Designing an antibody against ribonuclease VapC

How does an antibody cover an oily surface without stranding the polar groups around it? That was the problem on the ribonuclease VapC from Pseudomonadota, where a largely helical site set leucines, alanines, a methionine and a tryptophan alongside glutamines, an arginine and an aspartate. All structures and binding effects here were computed rather than measured, and they may be mistaken.

The target sequence: MPSLDTNVLVRWLVADDATQADRVLALLAQAQRRGEPLWVPVTVVLELEWVLRSRYGYRRAQILMALDALLQTRELAWQHEAAVEEALWRCRRDEAPDFADCLHLALAAQAGQTPWWTFDRRAARADPARWLAAPSTDDA

The starting antibody variable domains: VH: QVQLVQSGAEVKKPGASVKVSCKAFGYNFTFYFIHWVRQAPGQGLEWVGWILISTGKTNYAQKFQGRVTMTRDTSISTAYMELSRLRSDDTAVYYCARSYLLDLELDIWGQGTMVTVSS VL: DIQMTQSPSSVSASVGDRVTIACRASESIDNDLNWYQQRPGKAPQLLIYAASTLQSGVPSRFSGSGSGTDFTLTINSLQPEDFATYYCQQDYTIPFTFGGGTKLEIK

Backbone model:
Amino acid sequence: MPSLDTNVLVRWLVADDATQADRVLALLAQAQRRGEPLWVPVTVVLELEWVLRSRYGYRRAQILMALDALLQTRELAWQHEAAVEEALWRCRRDEAPDFADCLHLALAAQAGQTPWWTFDRRAARADPARWLAAPSTDDA
Amino acid sequence: QVQLVQSGAEVKKPGASVKVSCKAFGYNFTFYFIHWVRQAPGQGLEWVGWILISTGKTNYAQKFQGRVTMTRDTSISTAYMELSRLRSDDTAVYYCARSYLLDLELDIWGQGTMVTVSS
Amino acid sequence: DIQMTQSPSSVSASVGDRVTIACRASESIDNDLNWYQQRPGKAPQLLIYAASTLQSGVPSRFSGSGSGTDFTLTINSLQPEDFATYYCQQDYTIPFTFGGGTKLEIK
Repeated sequence: MPSLDTNVLVRWLVADDATQADRVLALLAQAQRRGEPLWVPVTVVLELEWVLRSRYGYRRAQILMALDALLQTRELAWQHEAAVEEALWRCRRDEAPDFADCLHLALAAQAGQTPWWTFDRRAARADPARWLAAPSTDDA
Repeated sequence: QVQLVQSGAEVKKPGASVKVSCKAFGYNFTFYFIHWVRQAPGQGLEWVGWILISTGKTNYAQKFQGRVTMTRDTSISTAYMELSRLRSDDTAVYYCARSYLLDLELDIWGQGTMVTVSS
Repeated sequence: DIQMTQSPSSVSASVGDRVTIACRASESIDNDLNWYQQRPGKAPQLLIYAASTLQSGVPSRFSGSGSGTDFTLTINSLQPEDFATYYCQQDYTIPFTFGGGTKLEIK
């Protein structure tokens, strides 16, 4: 099963290079004909969100819609798909942290590696995230 | 060449339904939105809704909720818009147009389908 | 819904003139504004997207500017083929609304 880099997904989502977009669409059409999906590493999912937000300036709602549409695309297979789906669900809740924290938390929860320690107060509002407080003076 | 080709003009009576087709050529139909936009005679453009071809998910302008249905058949690269309970003020040219998933500008338009609703 | 207001509704100008068309959104749409040209009896065609980015194949005499609520389409050195109606459109949030159009008549 072949795999994709972040830039390949960007050319599908963003109309900034028509020649490269055509090549990506041809690759997707080939995957469809062969019945063999293209694999997306979870690190690429994380980078894709960052690139769309930081380099292209898309809003949170736009990025989450695009990630959801990609997740439903049968030509793609996803590393830790359940965690990515969970991250999208968490990221749509009121006062949710950024997508990166939602994904980190989802991965930690699904791996049973909890609590997830953070200095992000919004992220710490949801189980199993936990705010890293100063050490108790009772233990000193 | 990349293009969208629509079905021919239709004349309908009030209360009927119309189904307009939009066939895609020269690109991979599955990986885009198809939007529907209408234009009453001598009037401006009005967005009707969109369908994400890969999933079949739709959103419609509130004005058309309950009367419009957008579908697609990926095996023949064709999108459809059906409008029911037609009224005389539904008389318009109906366009399909394409966009990417994030870049939502309408970069390719069909030639339009005239739908006339007359009593 | 975001309302898009175009002005003027029509312009009469000569070949070679510079024409400016204004578009105003009822709330901020960042730079999520597109411009379309519609020649008589034809489908609209994309001219400019993201407020200022020229679509491939569109002549450089067309330019767009603005952000937030106030946007401008400028045509430098008007040509006979520029006789058309021009529409702005926001793609910030559904429903994606259009301006009322500006009809450009060439004297």

Antibody residues are marked heavy or light, and numbering runs sequentially along each chain. At the start, heavy Leu102 in CDR-H3 lay against target Leu13, Leu52, Tyr58, Gln62 and Ala66, and heavy Phe31 in CDR-H1 met a patch that included target Trp12. Salt bridges joined heavy Lys57 to target Asp68 and light Asp32 to target Arg59. Each trial mutated the best design so far, called the template, and was compared with it.

Trial 1. Heavy Asn28Asp and heavy Leu102Glu together made predicted binding much weaker. Heavy Asn28 had only grazed target Leu25 and Ala29, whereas heavy Leu102 had filled a largely hydrophobic pocket and shared a backbone hydrogen bond with target Leu13. The variant could not be placed reliably. Burying a carboxylate was a plausible cause, although the two mutations were not separated. Neither was kept.

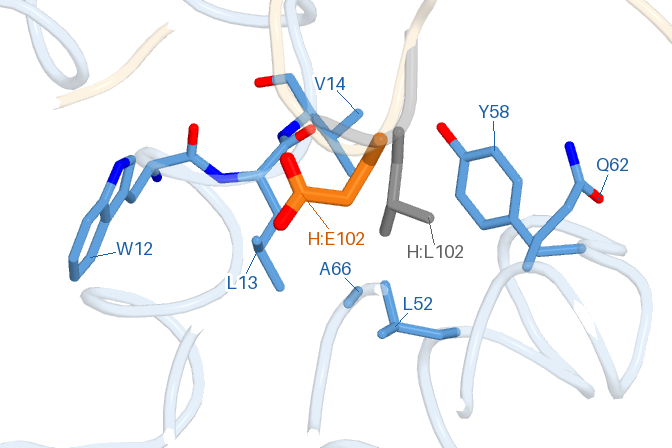
Heavy Leu102Glu is laid onto the earlier design's pose, with the old side chain gray, the new one orange, and target Trp12, Leu13, Val14, Leu52, Tyr58, Gln62 and Ala66 blue. The close-ups each come from a single predicted structure, whose polar contacts are dashed; some don't hold up in repeat predictions, and the text doesn't count them.

Trial 2. Light Tyr49Glu left predicted binding about the same. This framework tyrosine had brushed target Ala15, and the glutamate found no lasting partner. Heavy Asp103 also lost its packing and hydrogen bond with that alanine, suggesting that this edge of the site contributed little. The template stayed unchanged.

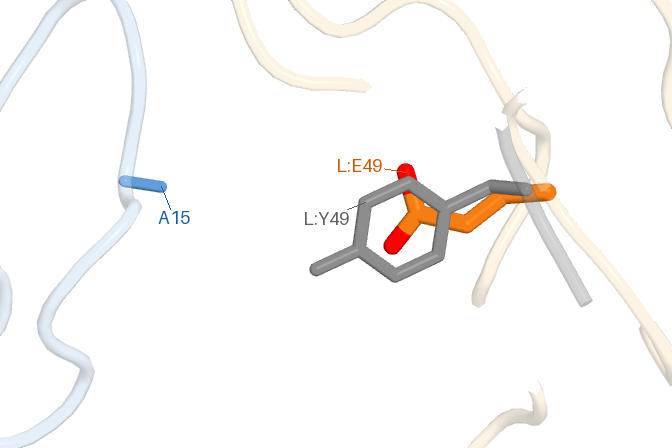
Light Tyr49Glu is shown with target Ala15.

Trial 3. Heavy Phe29Asn with heavy Lys57Glu was predicted to boost binding. In CDR-H1, the phenylalanine had made no consistent contact, while the asparagine hydrogen-bonded to target Trp12 and rested against target Leu25. In CDR-H2, the salt bridge to target Asp68 gave way to two nearby negative charges, ordinarily a penalty. Other contacts shifted too: heavy Phe31 left target Leu28 and gained target Leu13 and Leu70, heavy Thr55 reached target Ala69, and target Leu13 lost its packing with heavy Leu101 and its backbone bond to heavy Leu102. The new hydrogen bond and packing may have outweighed the repulsion, but neither mutation was tested alone. Both entered the template.

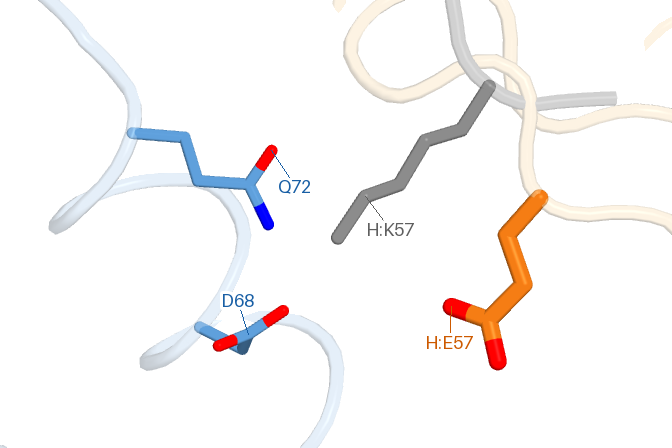
Heavy Lys57Glu is shown with target Asp68 and Gln72.

Trial 4. Heavy Leu102Asp was strongly disfavored by the calculation. The leucine had nestled among target Leu52, Tyr58, Gln62 and Ala66, with a backbone hydrogen bond to that glutamine. With aspartate, no dependable arrangement emerged. A short, charged side chain probably sacrificed the packing and was costly to take out of water. Leucine stayed.

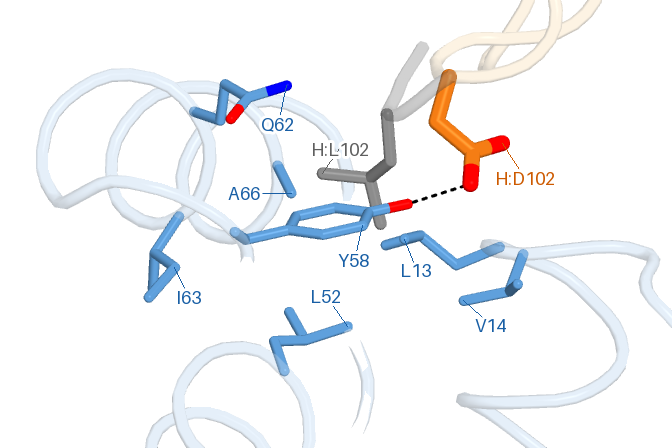
Heavy Leu102Asp appears among target Leu13, Val14, Leu52, Tyr58, Gln62, Ile63 and Ala66.

Trial 5. With heavy Asp103Ile, the antibody was predicted to bind far worse. This CDR-H3 aspartate had both packed against and hydrogen-bonded to target Tyr58, but isoleucine only skimmed target Val14 and Tyr58. Its side chain could accept no hydrogen bond, and its branching may also have disturbed the loop beside heavy Leu102. The template kept aspartate.

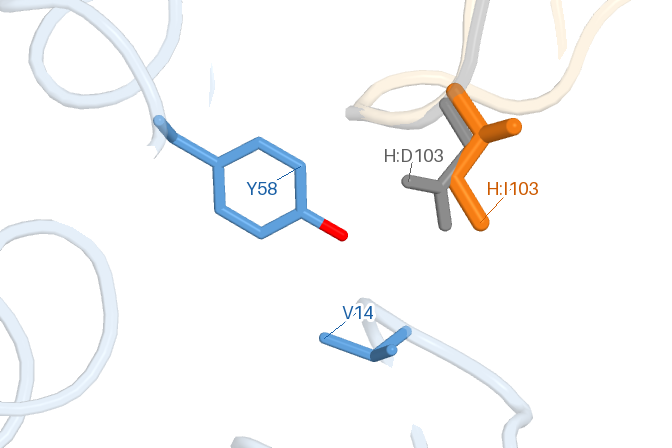
Heavy Asp103Ile is shown with target Val14 and Tyr58.

Trial 6. Combining heavy Phe31Leu and heavy Leu102Val was predicted to be severely damaging. The phenylalanine had covered target Trp12, Leu13, Ala69 and Leu70, and the leucine had occupied the pocket by target Tyr58. The variant's position was too uncertain to assign contacts. Both replacements were hydrophobic but smaller, so lost reach at either site could have been responsible. The pair was dropped.

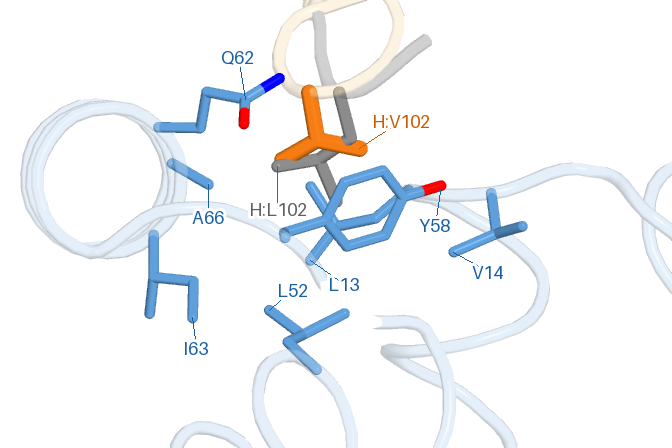
Heavy Leu102Val appears among target Leu13, Val14, Leu52, Tyr58, Gln62, Ile63 and Ala66.

Trial 7. Heavy Leu101Tyr was predicted to diminish binding greatly. This CDR-H3 leucine had lain across target Met65 and Ala66, on the face of a helix, and the tyrosine variant yielded no trustworthy complex. A long, rigid ring may have fitted poorly so close to the helix. Leucine was retained.

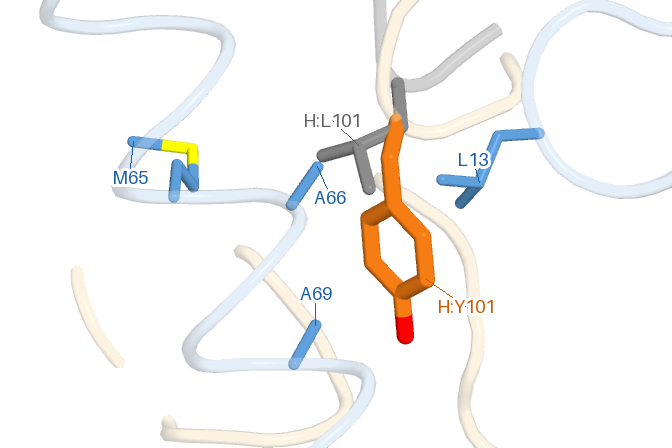
Heavy Leu101Tyr is shown with target Leu13, Met65, Ala66 and Ala69.

Trial 8. Heavy Phe31Leu alone was predicted to be tolerated, with binding essentially unchanged. Leucine held on to target Trp12 and Ala69 while giving up target Leu13 and Leu70, so an aromatic ring seemed dispensable here. That pointed to heavy Leu102Val, alone or in combination, as the likelier trouble in trial 6. The template kept phenylalanine.

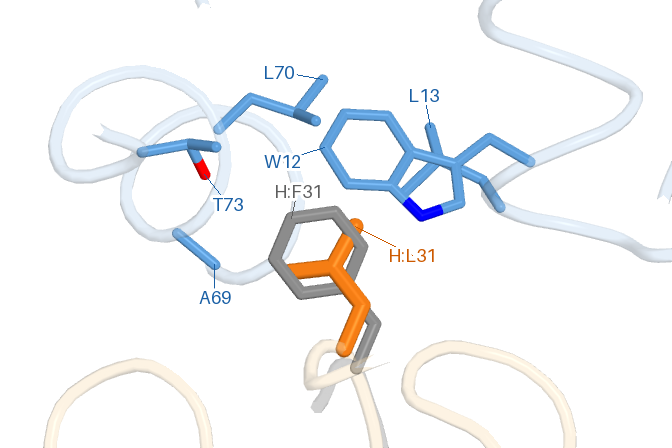
Heavy Phe31Leu is shown with target Trp12, Leu13, Ala69, Leu70 and Thr73.

Trial 9. When heavy Leu102Ile was paired with light Tyr92Glu, predicted binding was far weaker. The leucine had sat in its pocket, while the CDR-L3 tyrosine had leaned on target Arg59 and made a backbone hydrogen bond to it. Glutamate could in principle pair with arginine, but there was no reliable structure to show such a bridge or to divide the blame. Neither mutation was carried forward.

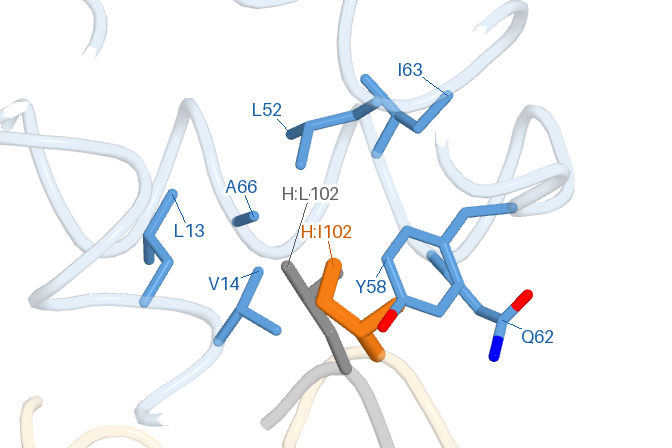
Heavy Leu102Ile appears among target Leu13, Val14, Leu52, Tyr58, Gln62, Ile63 and Ala66.

Trial 10. Heavy Leu101Gln with light Tyr92Phe was heavily disfavored by the calculation. The leucine had touched target Met65 and Ala66, and the tyrosine target Arg59, but the new contacts could not be established. Phenylalanine removed only a hydroxyl, whereas glutamine brought a polar amide to a nonpolar surface. That made glutamine the more natural suspect, though an unproven one. The template stood.

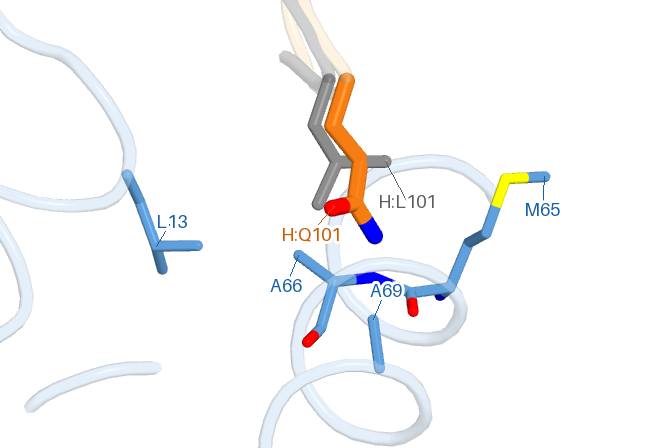
Heavy Leu101Gln is shown with target Leu13, Met65, Ala66 and Ala69.

Trial 11. The variant carrying heavy Phe31Tyr and heavy Leu101Met was predicted to bind worse. Tyrosine kept target Trp12, Leu13 and Leu70, lost target Ala69, and added packing and a hydrogen bond with target Thr73. Methionine kept target Ala66 but exchanged target Met65 for Ala69, and heavy Asn29 gained packing against target Trp12. The added contacts did not explain the decline; desolvating a hydroxyl or ordering a flexible methionine may have cost more than they returned. Both mutations were set aside.

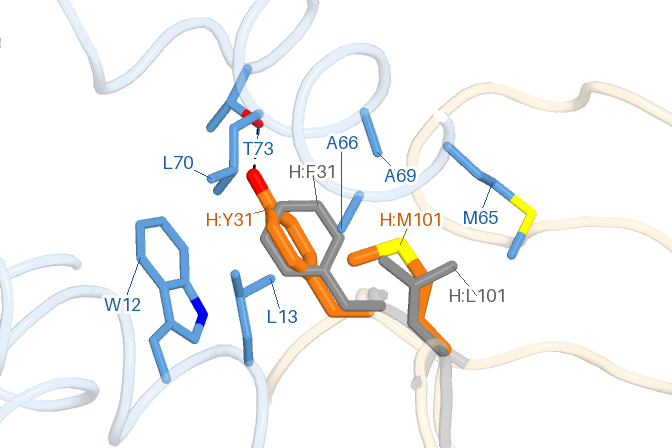
Heavy Phe31Tyr and Leu101Met are shown with target Trp12, Leu13, Met65, Ala66, Ala69, Leu70 and Thr73.

Trial 12. On its own, heavy Leu102Ile was predicted to be highly damaging. Where leucine had fitted against target Leu52, Tyr58, Gln62 and Ala66, its isomer gave no convincing bound structure. Isoleucine, like valine, branches next to the backbone, so the pocket or the loop apparently selected for shape as well as hydrophobicity. This mutation could have accounted for trial 9 by itself, leaving the effect of light Tyr92Glu unknown. Leucine again stayed.

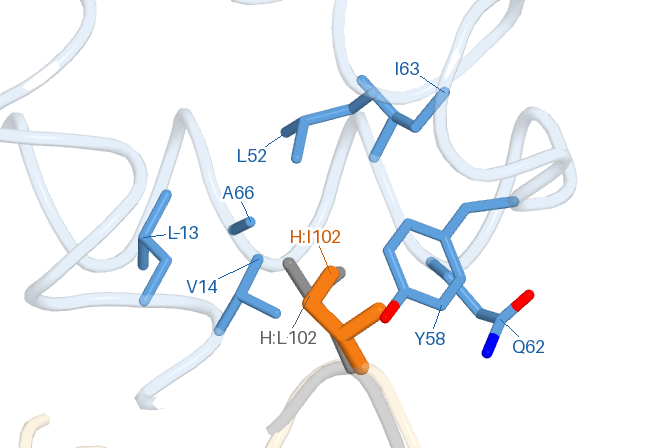
Heavy Leu102Ile is shown with target Leu13, Val14, Leu52, Tyr58, Gln62, Ile63 and Ala66.

Trial 13. Heavy Leu52Asp, in CDR-H2, was predicted to diminish binding. Old and new side chains alike made only glancing contact with target Ala69, but heavy Leu101 lost its packing against target Ala66. A charge beside this nonpolar stretch of helix may have unsettled the neighboring contacts. The mutation was not adopted.

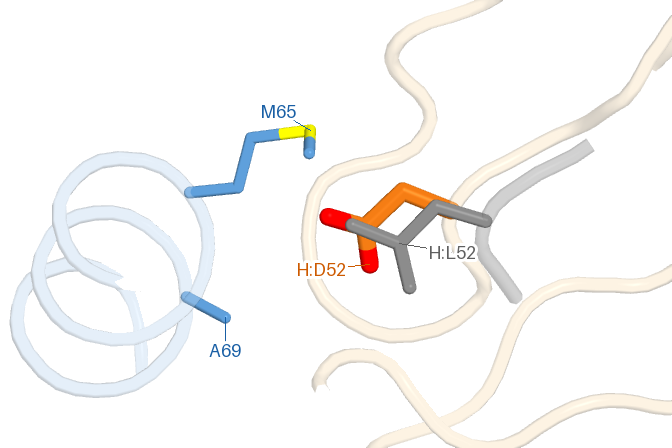
Heavy Leu52Asp is shown with target Met65 and Ala69.

Trial 14. Heavy Phe31Asn together with heavy Leu101Pro gave much weaker predicted binding. Between them, the original residues had covered target Trp12, Leu13, Met65, Ala66, Ala69 and Leu70, and the variant had no clear placement. Asparagine offered less nonpolar surface, and proline restricted the CDR-H3 backbone, so either could have contributed. The template was unchanged.

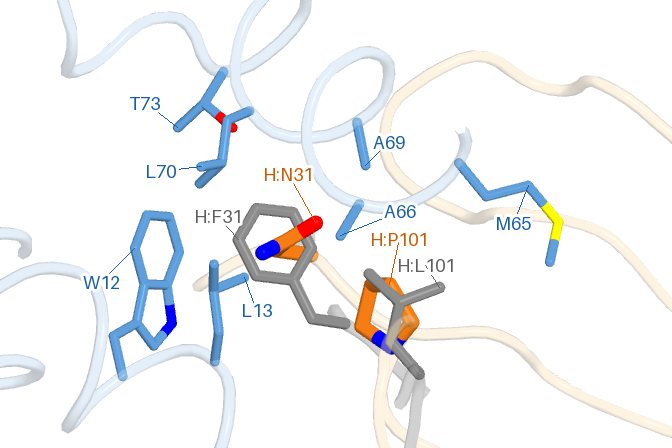
Heavy Phe31Asn and Leu101Pro are shown with target Trp12, Leu13, Met65, Ala66, Ala69, Leu70 and Thr73.

Trial 15. Heavy Asn28Gly with light Ile94Tyr was favored by the calculation. Neither original residue had steadily engaged the target. The glycine in CDR-H1 just reached target Leu25, and the tyrosine in CDR-L3 brushed target Gln62. Meanwhile heavy Leu102 lost its packing with target Ala66, and light Tyr92 lost both its packing and its backbone hydrogen bond with target Arg59. These contacts did not explain the gain, though glycine's flexibility might have eased its loop. Both mutations joined the template.

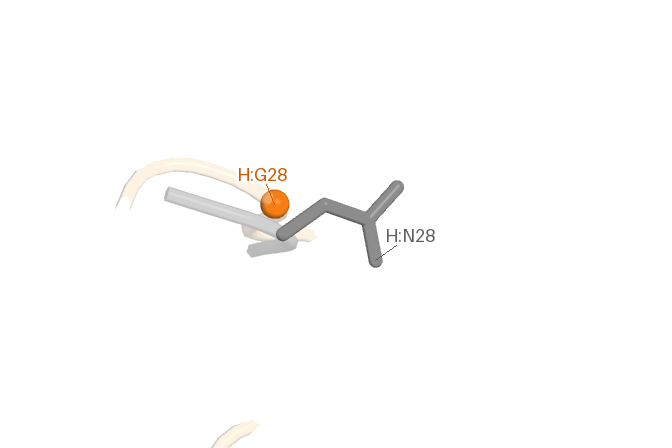
Heavy Asn28Gly is shown with no target residue close enough to be drawn.

Trial 16. With heavy Tyr100Leu, predicted binding was stronger. The CDR-H3 tyrosine had rested on target Ala15, while leucine made no persistent contact with the target. Elsewhere, light Asp91 gained a salt bridge to target Arg59, and heavy Asp103 lost its hydrogen bond to target Tyr58. The benefit was probably indirect, with the smaller side chain letting the loops settle differently around the arginine. This variant became the template.

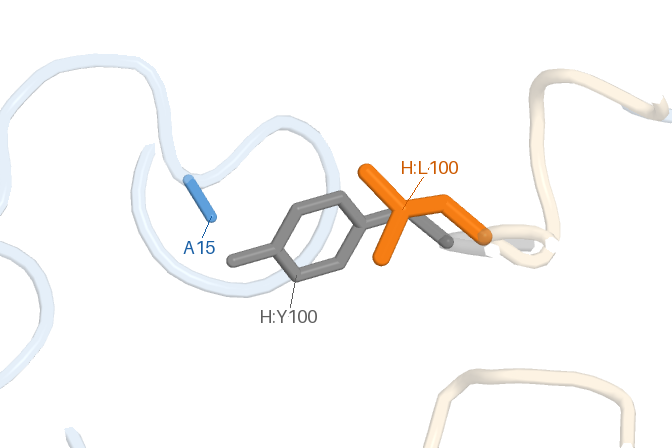
Heavy Tyr100Leu is shown with target Ala15.

Trial 17. Light Asp91Glu and light Tyr94Val produced a design predicted to bind worse. The aspartate had held target Arg59 through a salt bridge and a backbone hydrogen bond, but glutamate scarcely touched it. Valine lost the tyrosine's slight contact with target Gln62, while heavy Asp103 regained its hydrogen bond to target Tyr58. The longer acid may have misplaced its charge, although the valine could also have mattered. Neither was kept.

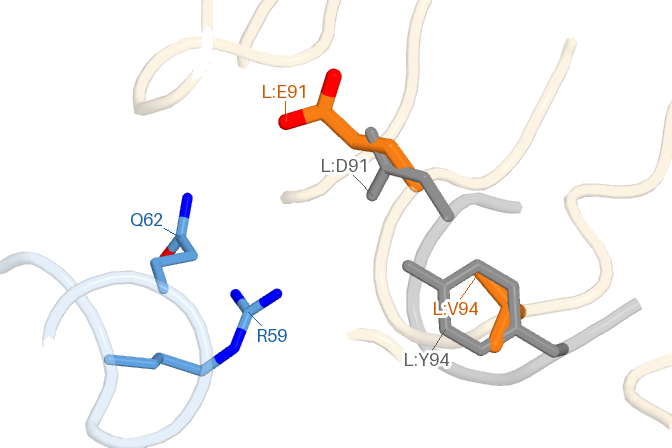
Light Asp91Glu and Tyr94Val are shown with target Arg59 and Gln62.

The best design was therefore the template from trial 16, carrying heavy Asn28Gly, Phe29Asn, Lys57Glu and Tyr100Leu, plus light Ile94Tyr. It was predicted to bind far better than the starting antibody, with moderate confidence in the modelled interface.

The final sequence: VH: QVQLVQSGAEVKKPGASVKVSCKAFGYGNTFYFIHWVRQAPGQGLEWVGWILISTGETNYAQKFQGRVTMTRDTSISTAYMELSRLRSDDTAVYYCARSLLLDLELDIWGQGTMVTVSS VL: DIQMTQSPSSVSASVGDRVTIACRASESIDNDLNWYQQRPGKAPQLLIYAASTLQSGVPSRFSGSGSGTDFTLTINSLQPEDFATYYCQQDYTYPFTFGGGTKLEIK

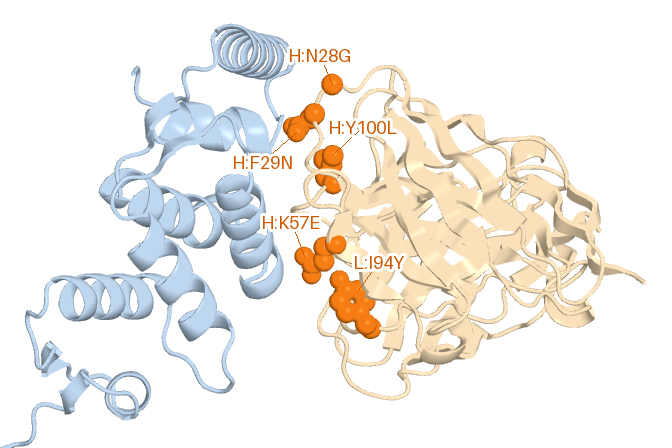
The whole final complex is shown with the target pale blue, the antibody pale orange, and side chains that differ from the start as orange spheres.

So what did this target want? The predictions favored a closely fitted hydrophobic center. Heavy Leu102, finally against target Leu13, Val14, Tyr58 and Gln62, was best left as leucine. So was heavy Leu101, which shared target Met65 with heavy Phe33 and Trp50. Heavy position 31 accepted phenylalanine or leucine against target Trp12 and Ala69.

Around that center, the favored designs placed short polar side chains: heavy Asn29 hydrogen-bonded to target Trp12, and light Asp32 and Asp91 both paired with target Arg59. Aspartate was also preferred to isoleucine at heavy 103, although its hydrogen bond to target Tyr58 appeared expendable. Heavy Glu57 arrived only as part of a pair, so it offered no general case for putting like charges together.

The predictions argued against acids or beta-branched residues at heavy 102, tyrosine at heavy 101 and aspartate at heavy 52. Less certainly, because they came in paired mutations, they also discouraged the other replacements tried at heavy 101 and a longer acid at light 91.